Student: The target is an anti-sigma factor antagonist from Actinoplanes, possibly just one domain of it: MRITTRHDDDATRLVLAGDLDMATTAVLDDSVTAVLTTTRPRRLVIDAEGLAFCDSSGIHALMRARDRAQRQGTSFVVANPVGIARRTLEITGLLDVLTTATPPAES

The starting design is a 94-residue minibinder: GKLTLEEFLEKLKKEGGEDAEKAGKAFVSVLYENGYVKNDDEAAEMINILLEKRGEEDAAIFLKSFKDFVEQDKEIAELVAKNFVKKIKKIKSQ

The two are predicted to dock like this:
Amino acid sequence: MRITTRHDDDATRLVLAGDLDMATTAVLDDSVTAVLTTTRPRRLVIDAEGLAFCDSSGIHALMRARDRAQRQGTSFVVANPVGIARRTLEITGLLDVLTTATPPAES
Amino acid sequence: GKLTLEEFLEKLKKEGGEDAEKAGKAFVSVLYENGYVKNDDEAAEMINILLEKRGEEDAAIFLKSFKDFVEQDKEIAELVAKNFVKKIKKIKSQ
């Protein structure tokens, strides 16, 4: 699992490449922690176009990231899931949850 | 052929062992706990629709993932069950 971080005006995009499973969820957790503690963007986008595989551990890590972003008032979305990773999100019924942007906090 | 709940759980045990049976039981328990089903016939109806629409392989992936969610974070499991029930209700309204 490799993650490339890209910054726009009010958004941070984490570009995923490889597998998100029990062996690699820490890589995502650490990147999300860094974004939410140092950058503190209005929007966090997980770009899943390069996500080759995602199992239940990977889904849990994405849901943790979503929950952490929401608690801080950061909008969260998973973008561009494809292939087998998209199918796993569909089977579990969490594709729409993860691919629908959460509202940012207004304060 | 539609399966009763007991036949479905036994089929899971034969094909995937104790872990697969536990996954099926965990899913049914969450359906009961949240009031989505009142009895085994209603649970069986939901399961038979899942099998018909998804097939056995995807249903097994769903149940294994569901058991993992119950163990890791029950709120995710409850959200997954809610989304599943919404899909079943939409199918039945057609």

Where do they meet?

Tutor: The site is mostly helical. One stretch of the target offers S56, I59, H60 and M63, and another runs from R87 through I91, T92 and L94 to V97. The binder rests R54, D58, I61 and F62 against target I91, with D58 also forming a salt bridge to R87. Binder F69 lies against target S56, I59, T92 and L94, while D68 and Q72 hydrogen-bond to S56 and H60, respectively. The binder's fifth helix adds I76, L79, V80 and N83. Nothing here is measured: the structures and all changes in binding come from computation.

Student: Each mutant is compared with the incumbent, the best design so far, and swaps are always in the binder. What do D58->M, I61->L and F69->L do together?

Tutor: That mutant is predicted to bind much worse. M58 still touches target I91 but cannot form the salt bridge to R87. L61 leaves I91 and merely grazes T88. L69 keeps target S56 and I59, yet no longer reaches T92 and L94 as the larger ring does. Any of these losses could contribute.

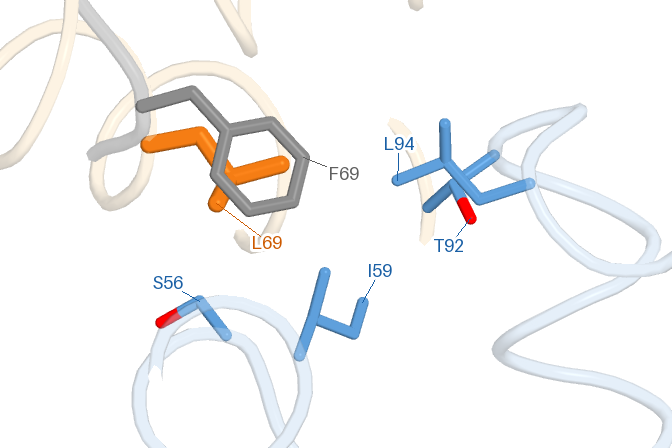
F69->L beside target S56, I59, T92 and L94, with the old side chain gray, the new one orange and target residues blue. Here and below, any dashes link polar atoms that lie close in one sampled model; a bond that most other predictions lack is treated as absent in the text.

Student: What about L79->Y with V80->I?

Tutor: The calculation strongly disfavors it and finds no reliable placement for the binder. In the incumbent, both residues lie against target L94, and L79 also meets V97. Larger side chains may crowd this hydrophobic patch, but there are no new contacts to check that against.

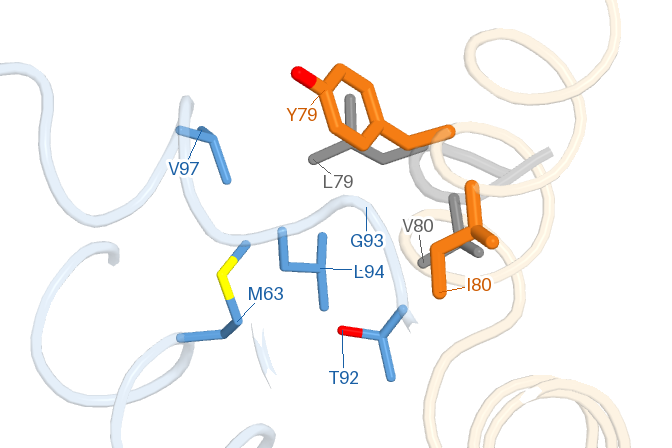
L79->Y and V80->I near target T92, L94 and V97.

Student: And F62->H on its own?

Tutor: The modelled interface deteriorates. Phenylalanine sits firmly against target I91, whereas histidine hardly reaches it. A smaller, more polar ring is probably a poorer partner for a pure hydrocarbon side chain.

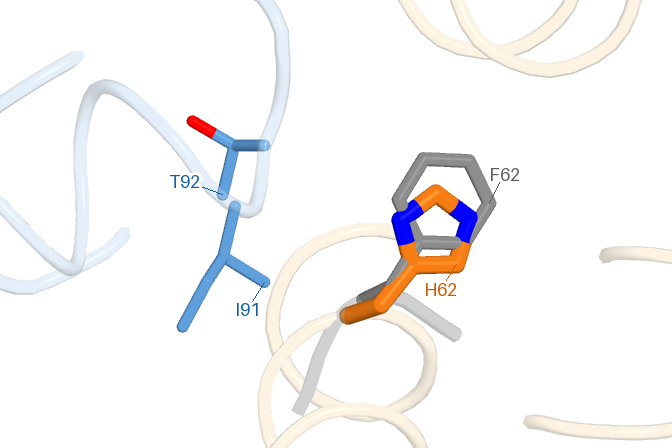
F62->H next to target I91 and T92.

Student: How does D58->L fare?

Tutor: It is predicted to bind far worse, with no trustworthy arrangement of the complex. Leucine might suit target I91, but it offers nothing to the positive charge of R87. Since this is a lone swap, it suggests that the aspartate's salt bridge matters a great deal.

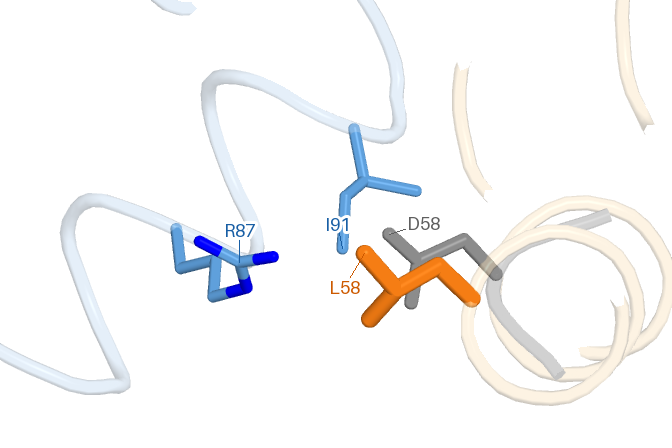
D58->L with target R87 and I91.

Student: Suppose we take D58->E and D68->Q.

Tutor: The pair is disfavored by the calculation. E58 keeps the salt bridge to target R87 but slips off I91, and Q68 gives up the hydrogen bond and packing with S56. Neighbors shift too: binder F62 trades I91 for T92, and F69 trades S56 for H60. This mutant alone cannot tell us which swap is responsible.

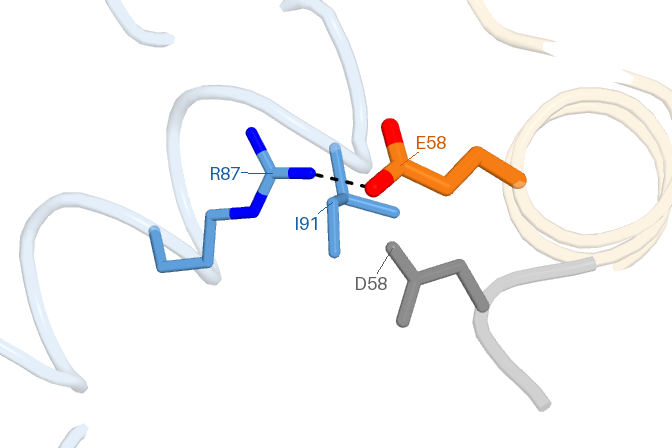
D58->E alongside target R87 and I91.

Student: What happens with D58->W and V80->W?

Tutor: The modelled interface deteriorates sharply, and the binder's position becomes uncertain. The charge facing target R87 is gone, and a very bulky ring replaces the small valine beside L94. Either could plausibly upset the fit.

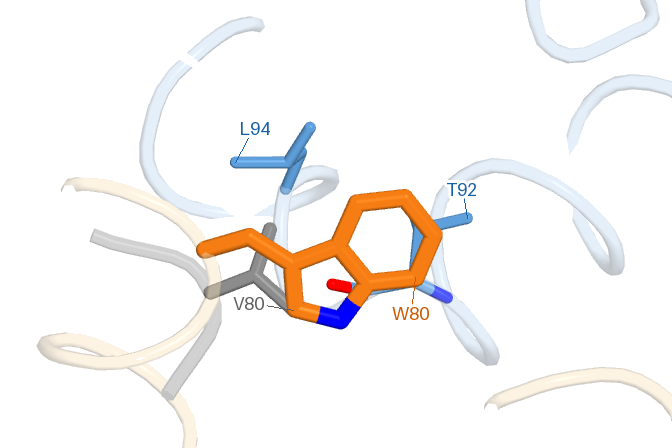
V80->W by target T92 and L94.

Student: How about D58->S, F69->L and D73->S?

Tutor: Predicted binding is much worse. S58 hydrogen-bonds to target R87, but a neutral hydroxyl is probably a weak substitute for a carboxylate. L69 again falls short of T92 and L94, and S73 only brushes target H60, which the aspartate lies against.

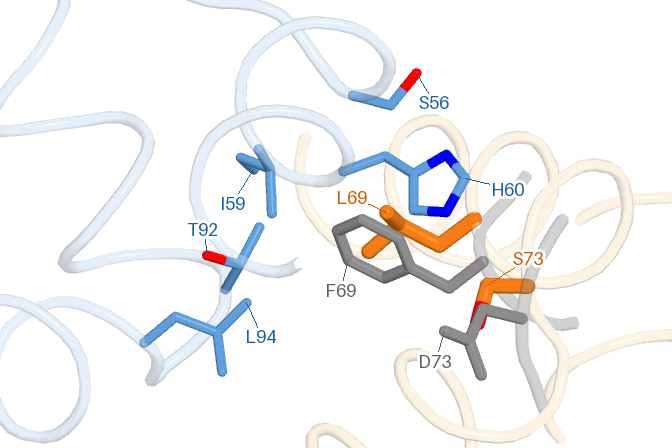
F69->L and D73->S among target S56, I59, H60, T92 and L94.

Student: And I61->L, F62->Q and Q72->S?

Tutor: This combination is heavily disfavored by the calculation, which yields no dependable complex. The swaps alter the hydrophobic cover on target I91 and shorten the side chain that hydrogen-bonds to H60. I can point to what is at risk, but not to what replaces it.

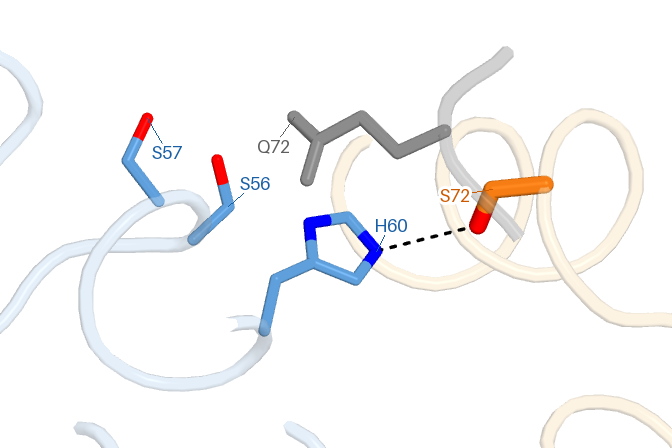
Q72->S near target S56, S57 and H60.

Student: What does S65->L do?

Tutor: The modelled interface improves, and this mutant becomes the incumbent. Serine, on the binder's fourth helix, scarcely reaches target S56 and T92, while leucine settles against both. It probably fills spare room, and even these polar residues have carbon surfaces to cover. Nearby, binder Q72 moves its hydrogen bond from target H60 to S56, and D73 forms one with H60.

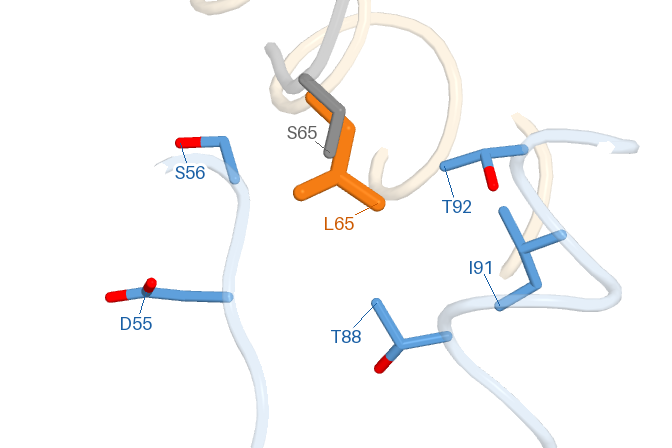
S65->L amid target D55, S56, T88, I91 and T92.

Student: With L65 in place, what about R54->P?

Tutor: The calculation sees essentially no difference, so the incumbent stays. R54, on the binder's third helix, lies against target I91 and hydrogen-bonds to its backbone, while proline makes no lasting contact. Binder F69 also loses target L94 as V80 gains T92. The arginine's contacts appear dispensable here.

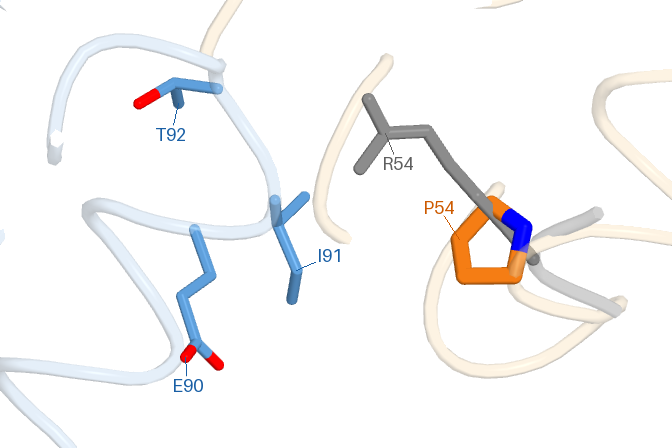
R54->P close to target E90, I91 and T92.

Student: What comes of D58->W, F69->M and Q72->S?

Tutor: That mutant is predicted to bind far worse. W58 rests on target I91 but has no salt bridge to R87. M69 holds I59 and T92 while losing S56 and L94, and S72 drops the hydrogen bond to S56. Binder L65 also shifts from target S56 to I91. The losses are too widespread to pin on one swap.

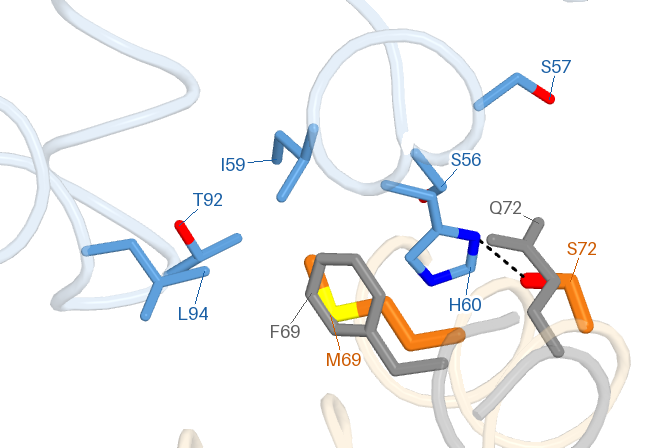
F69->M and Q72->S facing target S56, I59, H60, T92 and L94.

Student: And Q72->M with K89->E?

Tutor: The calculation favors this one, and both swaps enter the incumbent. M72 exchanges glutamine's hydrogen bond to target S56 for packing across S56, S57 and H60. A flexible nonpolar chain may cover that surface at a lower cost in shedding water. Binder position 89 has no stable target contact with either residue, so M72 is the more obvious explanation, though it is not tested alone.

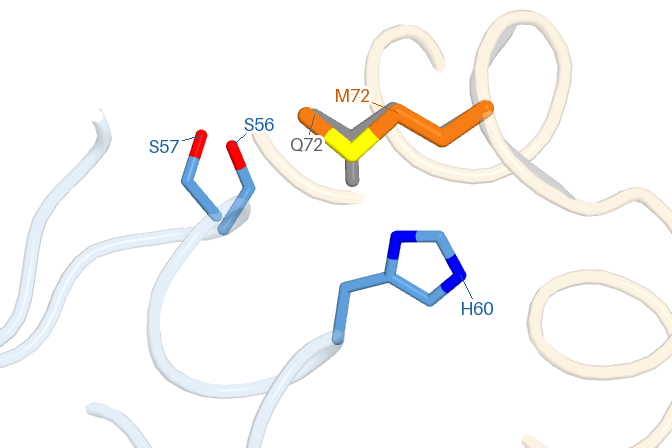
Q72->M against target S56, S57 and H60.

Student: What about D58->E, L65->M and N83->I?

Tutor: It is predicted to bind better, so all three are carried forward. E58 retains the salt bridge to target R87 and adds packing on I91. M65 keeps S56 and T92 and extends to D55 and T88. I83 replaces a hydrogen bond to the backbone of target G93 with packing on that glycine, whose lack of a side chain allows a close approach. The gain belongs to the set.

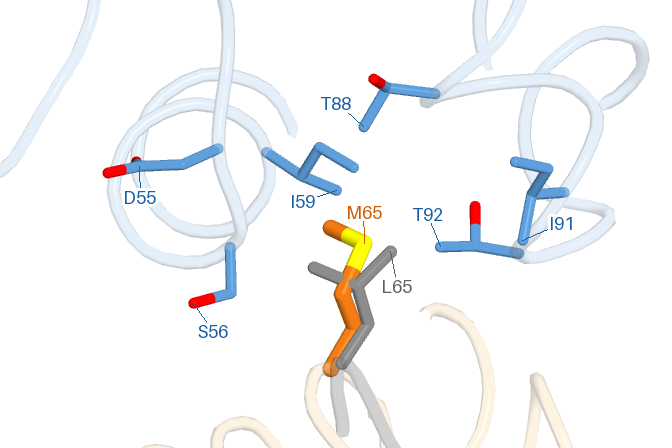
L65->M surrounded by target D55, S56, T88 and T92.

Student: What if we reverse one, with E58->D?

Tutor: The modelled interface is about as good, and the incumbent keeps E58. Aspartate here both pairs with target R87 and touches I91, so charge seems to count for more than length. That casts suspicion on D68->Q in the earlier mutant with D58->E, although the surrounding sequence differs.

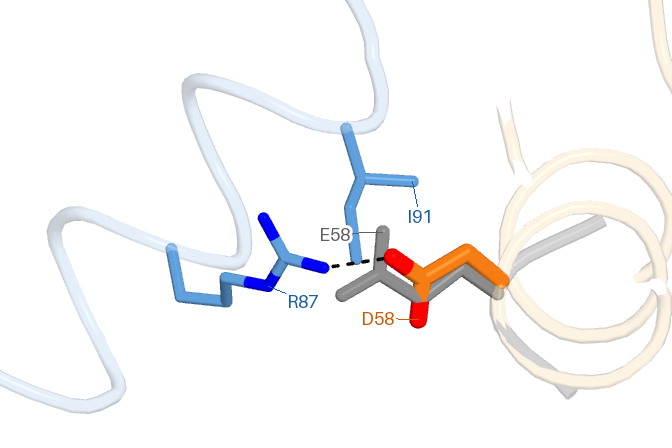
E58->D opposite target R87 and I91.

Student: And M65->L?

Tutor: Predicted binding is practically unchanged, so M65 stays. Leucine loses target D55 but covers S56, T88 and T92, which apparently suffices. Since neither reversal matters much alone, N83->I may explain the gain from those three swaps, but that remains an inference.

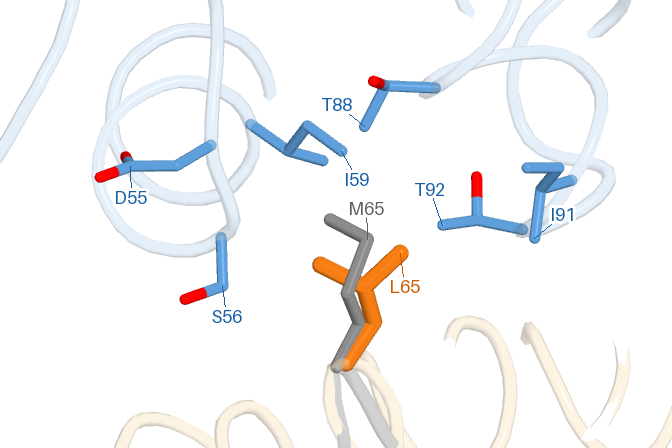
M65->L with target D55, S56, T88 and T92.

Student: How do R54->M and M65->P fare?

Tutor: They are predicted to bind worse. M54 loses a hydrogen bond to the backbone of target E90 and only skims I91, although it removes a positive charge near R87, and binder E57 gains a salt bridge there. P65 makes just glancing contact with target S56 and T92, and binder F69 comes away from T92 and L94. Proline is short and can distort a helix from within. Given that position 54 tolerates proline in an earlier incumbent, M65->P is the likelier cause.

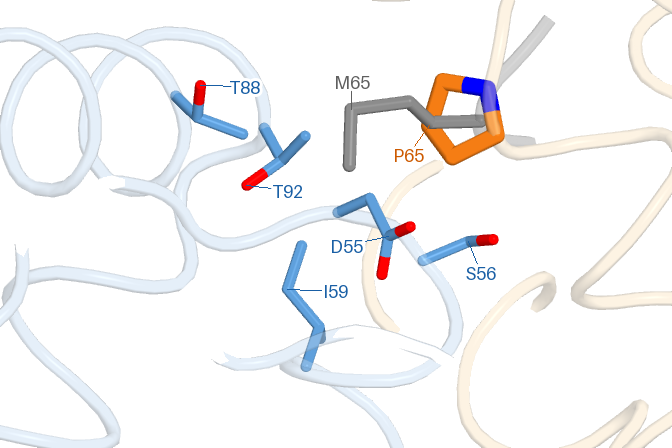
M65->P near target D55, S56, T88 and T92.

Student: Which design is best overall?

Tutor: The one carrying D58->E, S65->M, Q72->M, N83->I and K89->E relative to the start. It is predicted to bind far better than the starting design, and its interface is modelled with confidence: GKLTLEEFLEKLKKEGGEDAEKAGKAFVSVLYENGYVKNDDEAAEMINILLEKRGEEEAAIFLKMFKDFVEMDKEIAELVAKIFVKKIEKIKSQ

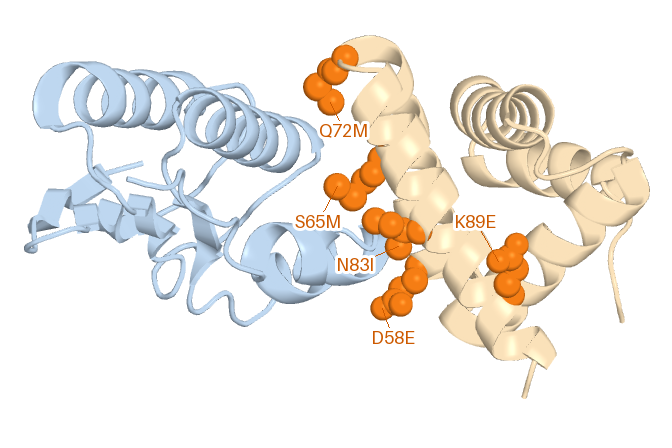
The final complex, with the target pale blue, the binder pale orange and side chains that differ from the start as orange spheres.

Student: So what does this target want from a binder?

Tutor: The predictions favor an acidic residue, D or E, at binder position 58 to meet target R87, next to hydrophobic cover for I91 from I61 and F62. They favor L or M at 65 against target S56 and T92. The best design also keeps F69 spanning target S56, I59, T92 and L94, and D68 hydrogen-bonded to S56. It has M72 against H60 and I83 against G93, though the evidence for these four positions comes only from combined swaps.

The calculation disfavors every mutant without the acid at 58, as well as histidine at 62. More tentatively, it argues against losing the ring at 69, enlarging 79 and 80 beside target L94, shrinking 72 to serine, and putting proline at 65.